Edits to a nanobody modelled against a bacterial nucleotidyltransferase

The target was a bacterial nucleotidyltransferase, or possibly one domain of it. The site spanned a helical face carrying aromatic and charged side chains, an adjoining strand and nearby loops. The binder was a 113-residue nanobody (VHH). All structures and binding outcomes described here were computed, and none was measured.

Target sequence: MLSATEAAALREFVTHVREALGSDLRAARLFGSRARGEGHEYSDLDVALIVSPRGRARRYAVYDLAFDVGLAHGVEISPLVIEEERLDHLRRRERLIAHAIDVDGIPLT

Starting nanobody sequence: DVQLQASGGGSVQAGGSLRLSCVASQNISGMYRLGWYRQVPGSQRERVALIVEDRKKYAGSVEGRFTISRDNAKNSIYLQMNNLKPEDSAVYYCRAGSGITYWGQGTQVTVSS

Here is the predicted structure of the unmutated complex.
Amino acid sequence: MLSATEAAALREFVTHVREALGSDLRAARLFGSRARGEGHEYSDLDVALIVSPRGRARRYAVYDLAFDVGLAHGVEISPLVIEEERLDHLRRRERLIAHAIDVDGIPLT
Amino acid sequence: DVQLQASGGGSVQAGGSLRLSCVASQNISGMYRLGWYRQVPGSQRERVALIVEDRKKYAGSVEGRFTISRDNAKNSIYLQMNNLKPEDSAVYYCRAGSGITYWGQGTQVTVSS
């Protein structure tokens, strides 16, 4: 279960990513232990950012935003920037990461 | 899964230097997020230094004094700590991952004034 601080940090992070990527950000989802209702106070906020190829080329801006917003809120934001087609491939192969994002994940957009 | 073994901690006087090493059991070249964190008993673990792909970031309190690096050939992550201060005393943990996070067991650093 996310704290108010964690939820605020995620909202701010996704807002900044939208400003940076525009339509190249296709979706954002929290995944990993925090999305499953597990983890502890030191657990990462794992965020999948599903993007176009152009969005993937901007991944360093996303990493910088995650670092800066995370530092400002005292939380750890761990972004996974993944192209939409790459995620579709993983879905067809029924890979664990696709399940974690799609089934366990919580939409942030 | 990936196992991380941290070493290089110890006791040193203020102004001294230490170099921490973290050896991974698997190839780290595909891991985009590597870091060093520290924790004082009773406090939350805090981020000290981070590599995201090839971008390095540091906590303000250590910037200019600490340097994070990686050696993919040795599956290793390092933290060079210079001009150490008593407030740097903590257990230092290395971290590696890409969606899934792995932590080392920690190595104690004690800086006496």

Residues are numbered sequentially along each chain, without an antibody numbering scheme. In the starting model, the binder's CDR2 faced target residues R56 to D68, and CDR1 lay along target I77 to L80. Framework residues Y37 and R47 met target E76, while CDR3 reached target D44. Each variant was built from and compared with the baseline, meaning the best design up to that point.

1. In the variant combining D54A and R55M in CDR2 with R95I in CDR3, predicted recognition of the target was about equal to that of the baseline. Binder D54 had hydrogen-bonded to target Y60, and binder R55 and R95 had formed salt bridges with target D64 and D44, respectively. The nonpolar replacements could make none of these bonds. The variant could not be placed reliably on the target, however, so the tie was weak evidence that the bonds were dispensable. The starting design remained the baseline.

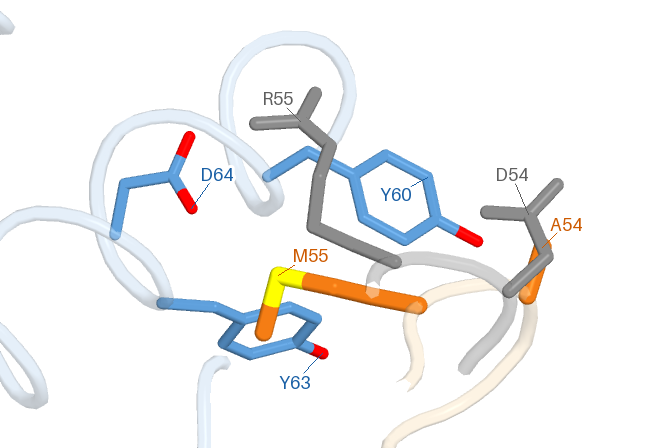
Binder edits R55M and D54A beside target Y60, Y63 and D64, with old side chains in gray, new ones in orange and target residues in blue. Each close-up shows one of several predicted models, with close polar atoms joined by dashes; the discussion ignores those that don't recur across predictions.

2. The V52Q edit in CDR2 seemed to help predicted binding. Valine had rested against target Y63; glutamine kept that contact and added a hydrogen bond to the backbone of target P79. Binder Y32 gave up its own bond to that backbone and its contact with Y63, instead engaging target D46 and S78. Binder R47 gained a bond to the target V75 backbone, while binder D54 lost its bond to target Y60. The longer, polar side chain probably helped by linking the helix to the strand. V52Q was carried forward.

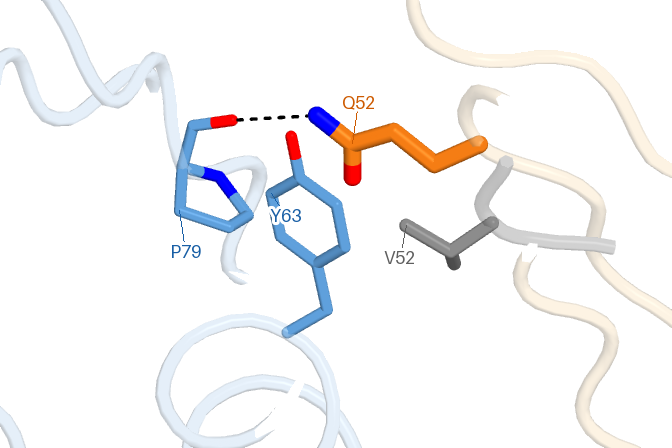
Binder edit V52Q with target Y63 and P79.

3. The G99D variant, edited in CDR3, was predicted to bind worse and was dropped. Glycine had made a backbone-to-backbone hydrogen bond with target S33, whereas aspartate only grazed target I97. The newly acquired contacts of binder Y32 and R47 also disappeared. A carboxylate beside a nonpolar residue, with no partner to offset the cost of shedding water, may have unsettled this part of the interface.

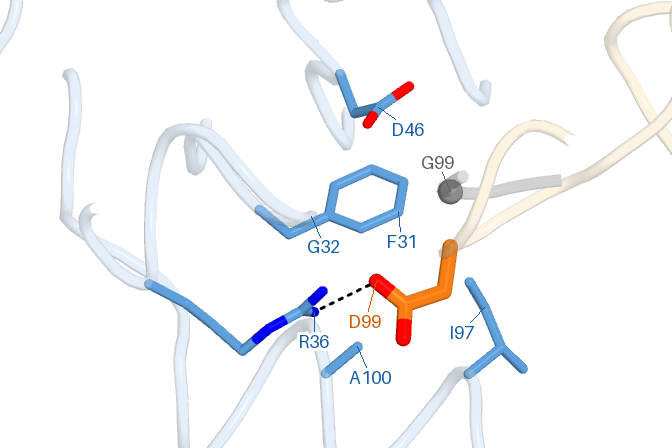
Binder edit G99D among target F31, G32, R36, D46, I97 and A100.

4. For the variant with E53T and R55N in CDR2 and T101N in CDR3, predicted affinity declined sharply. Binder E53 had formed salt bridges with target R56 and R59 and a hydrogen bond with Y63. Binder R55 had lain against target Y60 and Y63 while pairing with D64, and binder T101 had made only glancing contacts. No dependable binding geometry emerged for the variant. Shortening and neutralizing the CDR2 side chains was a plausible cause, but the edits could not be judged separately, and all were discarded.

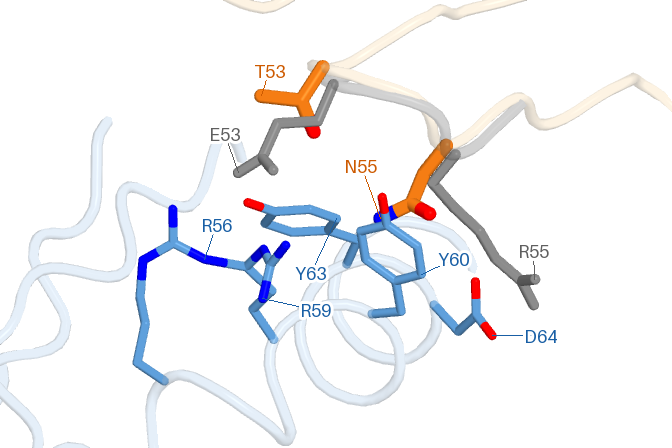
Binder edits E53T and R55N, laid onto the earlier design's pose, with target R56, R59, Y60, Y63 and D64.

5. In the K57L variant, predicted recognition was poorer than in the baseline. This CDR2 lysine had both touched target F67 and formed a salt bridge with D64. Leucine kept F67 and reached target L71, but the salt bridge was gone and the binder shifted. Binder R55 picked up target D68, while binder Y32 lost its bond to target D46 and binder R45 left target Y42. The added hydrophobic contact apparently could not replace the positive charge, and lysine was retained.

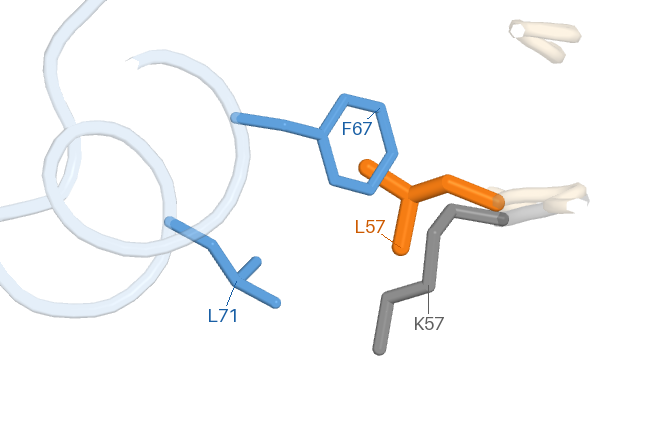
Binder edit K57L with target F67 and L71, the old binder laid onto the new pose.

6. The E53Y edit appeared to hurt predicted binding severely. It replaced the CDR2 carboxylate that paired with target R56 and R59 with a bulky, neutral ring, and the resulting complex was too uncertain for new contacts to be assigned. Because the edit stood alone, it suggested that this arginine-rich patch called for an acidic partner, although tyrosine's size may also have mattered. The edit was rejected.

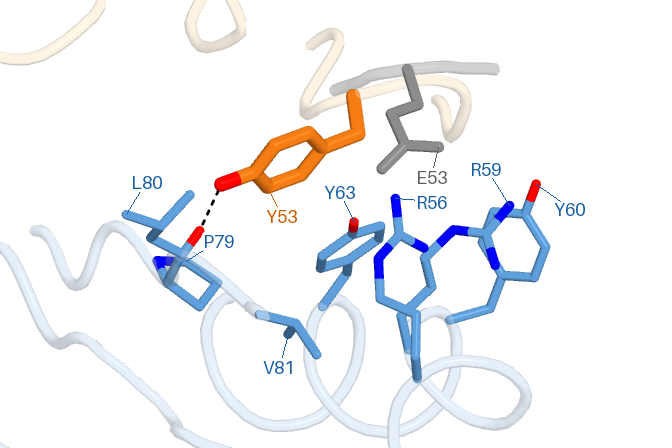
Binder edit E53Y with target R56, R59, Y60, Y63 and P79 to V81.

7. The G99A variant brought no predicted gain or loss. Alanine exchanged glycine's backbone bond to target S33 for nonpolar contact with target L96 and I97. In the framework, Q44 took over from R45 and W103 in touching target Y42. Since alanine also lost the S33 bond, the earlier penalty for aspartate more likely reflected its charge or size. The baseline was unchanged.

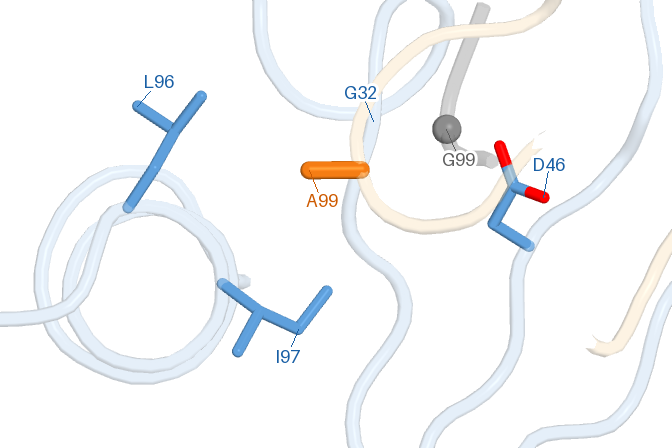
Binder edit G99A with target G32, D46, L96 and I97.

8. For the R55W variant, predicted affinity improved greatly. The CDR2 arginine had lain against target Y60 and Y63 and formed a salt bridge with D64. Tryptophan kept both tyrosine contacts, extended to target F67 and hydrogen-bonded to D64. Binder Y32 also gained contact with target F31, and binder D54 with target Y60. The indole probably suited this helix because it covered a broad aromatic surface while still offering a hydrogen bond donor to the aspartate. The variant became the baseline.

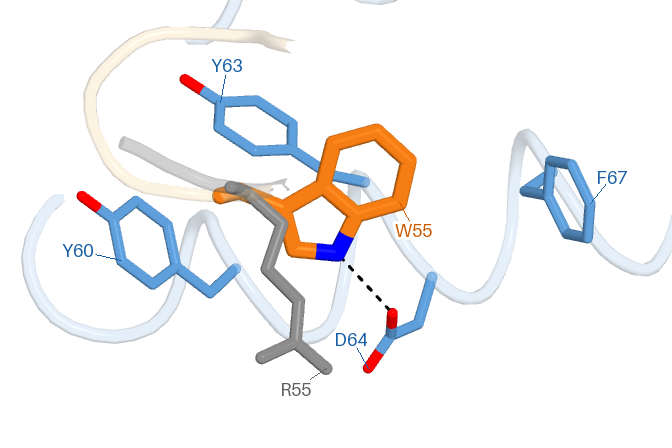
Binder edit R55W with target Y60, Y63, D64 and F67.

9. In the variant combining R33Q in CDR1, Q52M in CDR2 and R95H in CDR3, computed recognition was poorer than in the baseline. Binder Q33 bonded to target D44 and S78, but lacked arginine's bond to the target I77 backbone. Binder M52 touched target Y63 and P79 without glutamine's hydrogen bond. Binder H95 reduced the salt bridge with target D44 to a hydrogen bond and lost contact with E76. Less positive charge near these acids, or the missing backbone bonds, could have explained the decline. None of the edits was isolated, and none was kept.

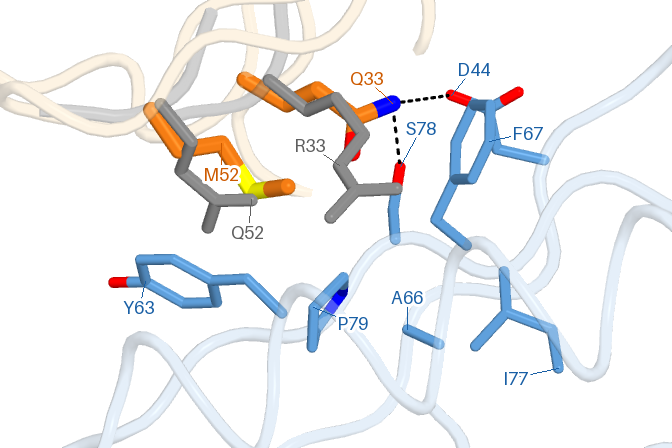
Binder edits R33Q and Q52M with target D44, Y63, F67 and I77 to P79.

10. The E53Y edit, now made alongside W55, again seemed to hurt predicted binding severely. Glutamate had paired with target R56 and R59, touched Y60 and bonded to Y63, whereas tyrosine merely brushed Y63. Binder D54 also lost a backbone hydrogen bond to target Y60. The neighboring tryptophan thus did not appear to make the acid dispensable, and the baseline was retained.

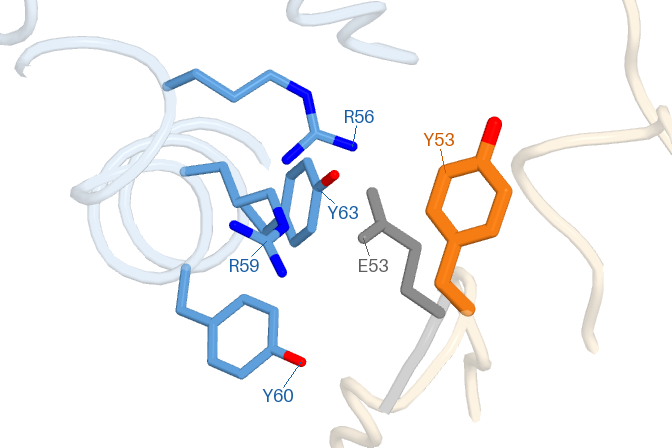
Binder edit E53Y with target R56, R59, Y60 and Y63.

11. The G99A variant of the W55 baseline gave essentially no change in predicted binding. As before, contact with target L96 and I97 replaced the backbone bond to target S33. Binder R33 also traded its bond to the target I77 backbone for a salt bridge with target D46. These exchanges apparently balanced, and glycine stayed.

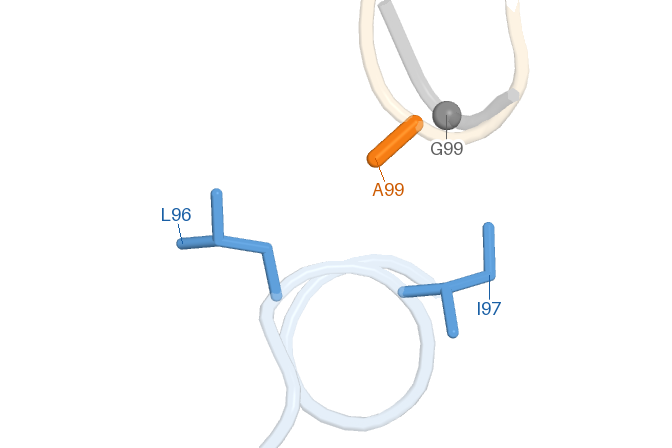
Binder edit G99A with target L96 and I97, the old binder laid onto the new pose.

12. For the D54E variant, predicted affinity held steady. Both acids at this CDR2 position rested against target Y60 and hydrogen-bonded to it through the binder's backbone. Such a bond need not depend on side-chain length, which probably explained why the extra methylene made no difference. The edit was not adopted.

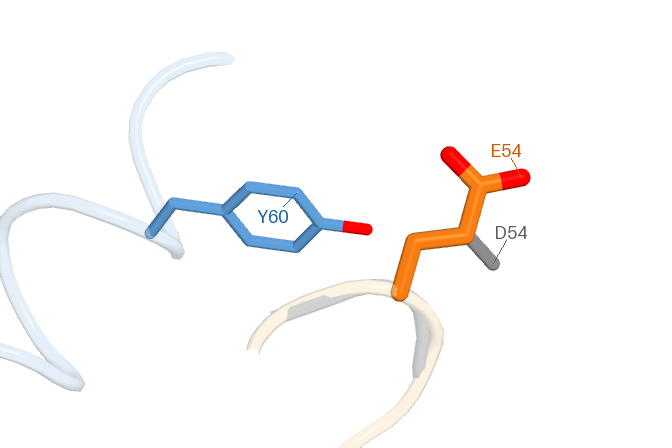
Binder edit D54E with target Y60.

13. In the variant combining E53D in CDR2 with G97K and I100D in CDR3, predicted recognition improved over the baseline. The shorter acid at binder position 53 preserved the salt bridges with target R56 and R59 and the bond to Y63. Binder G97 had scarcely reached target D44; lysine formed salt bridges with D44 and D46 and touched S78. Binder I100 had only skirted target R36 and D46; aspartate paired with R36. Binder Y32 and R33 gained hydrogen bonds to target S78, although R33 lost its bond to I77. Better charge matching along CDR3 was a reasonable explanation, but no single edit could be credited. All three were carried forward.

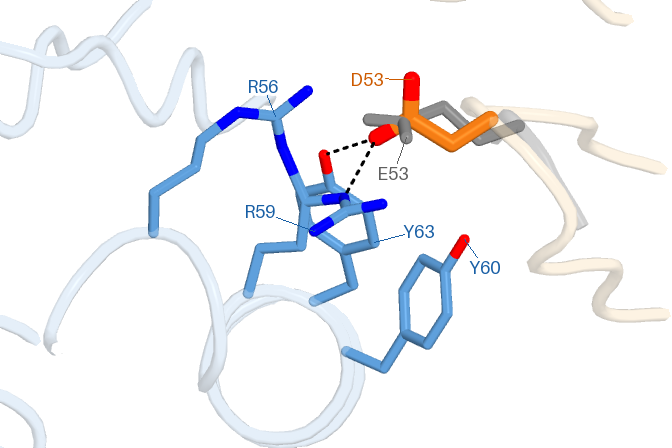
Binder edit E53D with target R56, R59, Y60 and Y63.

14. Together, Y32P in CDR1, D53E in CDR2 and S98V in CDR3 appeared to hurt predicted binding greatly. Binder Y32 had nestled against target F31, S78, P79 and L80 and bonded to D46 and the S78 backbone; proline made no lasting contact. Neither did binder V98, though serine had contributed little. Binder E53 kept the salt bridge with target R59 but not R56, and binder D100 lost target R36. Because glutamate had served at position 53 in earlier baselines, removal of the tyrosine was the likeliest cause, though it was not tested alone. The variant was discarded.

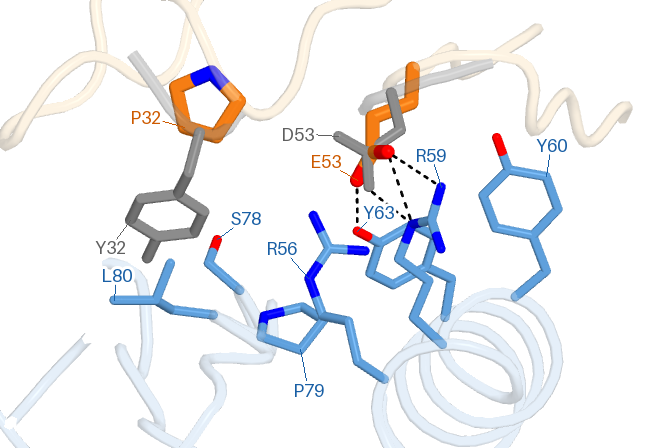
Binder edits D53E and Y32P with target R56, R59, Y60, Y63 and S78 to L80.

15. The K57R variant was predicted to bind neither better nor worse. Arginine preserved lysine's salt bridge with target D64 and contact with F67, and it also paired with target D68. Elsewhere, binder Q44 gained contact with target Y42, and binder Y32 lost its bond to the target S78 backbone. Either long, basic side chain seemed adequate here, and lysine was kept.

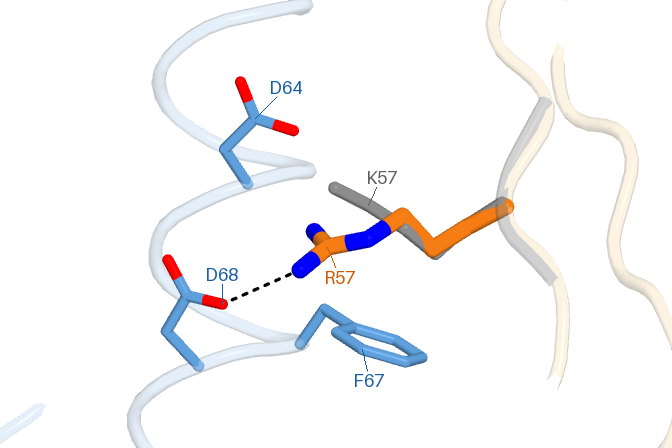
Binder edit K57R with target D64, F67 and D68.

16. For the D54E variant of this baseline, computed affinity again held steady. Glutamate kept the backbone hydrogen bond to target Y60 but no longer rested against it, suggesting that the side-chain contact contributed little. Aspartate was retained.

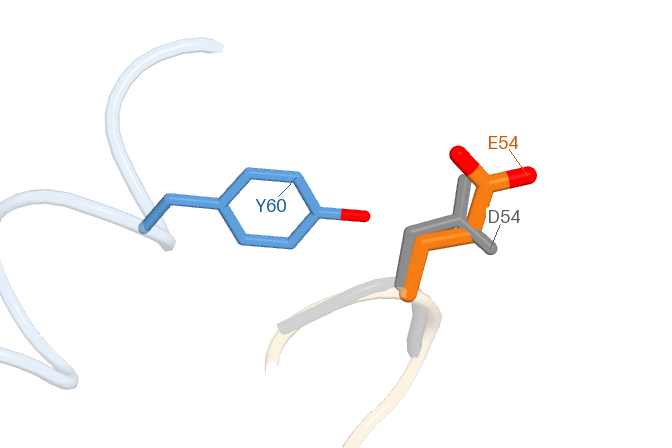
Binder edit D54E with target Y60.

The best design overall was variant 13, which carried V52Q, E53D, R55W, G97K and I100D. It was predicted to bind far better than the starting design, and its interface was modelled with confidence.

Final nanobody sequence: DVQLQASGGGSVQAGGSLRLSCVASQNISGMYRLGWYRQVPGSQRERVALIQDDWKKYAGSVEGRFTISRDNAKNSIYLQMNNLKPEDSAVYYCRAKSGDTYWGQGTQVTVSS

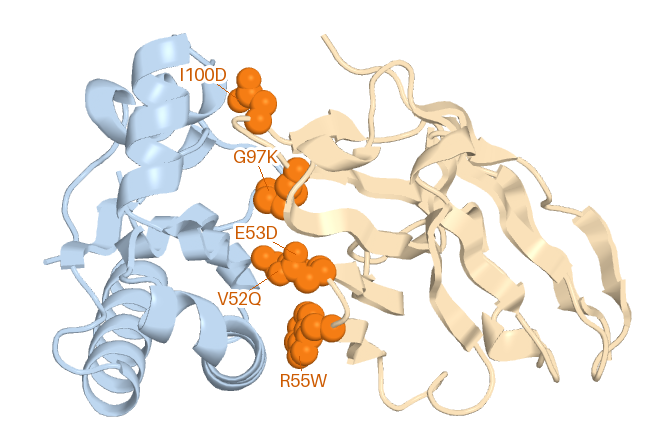
The whole final complex, with the target in pale blue, the binder in pale orange and side chains that differ from the start as orange spheres.

The predictions favored a CDR2 matched to both the aromatic and the charged residues of the target's helical face. The clearest gain came from tryptophan at binder position 55, covering target Y60, Y63 and F67 while bonding to D64. Binder position 53 was best served by an acid facing target R56 and R59, position 52 by glutamine reaching the target P79 backbone, and position 57 by lysine or arginine beside target D64. Position 54 accepted either acid, and position 99 accepted glycine or alanine.

Support for the remaining positions came from combined edits or from contacts alone. It favored binder Y32 against target F31 and S78 to L80, basic residues at binder positions 95 and 97 facing the acidic cluster of target D44, D46 and E76, and an acid at binder position 100 opposite target R36. Framework Y37 and R47 held target E76, while Q39, R45 and W103 met target Y42. The predictions argued against tyrosine at binder position 53, leucine at 57, aspartate at 99 and, less directly, proline at 32.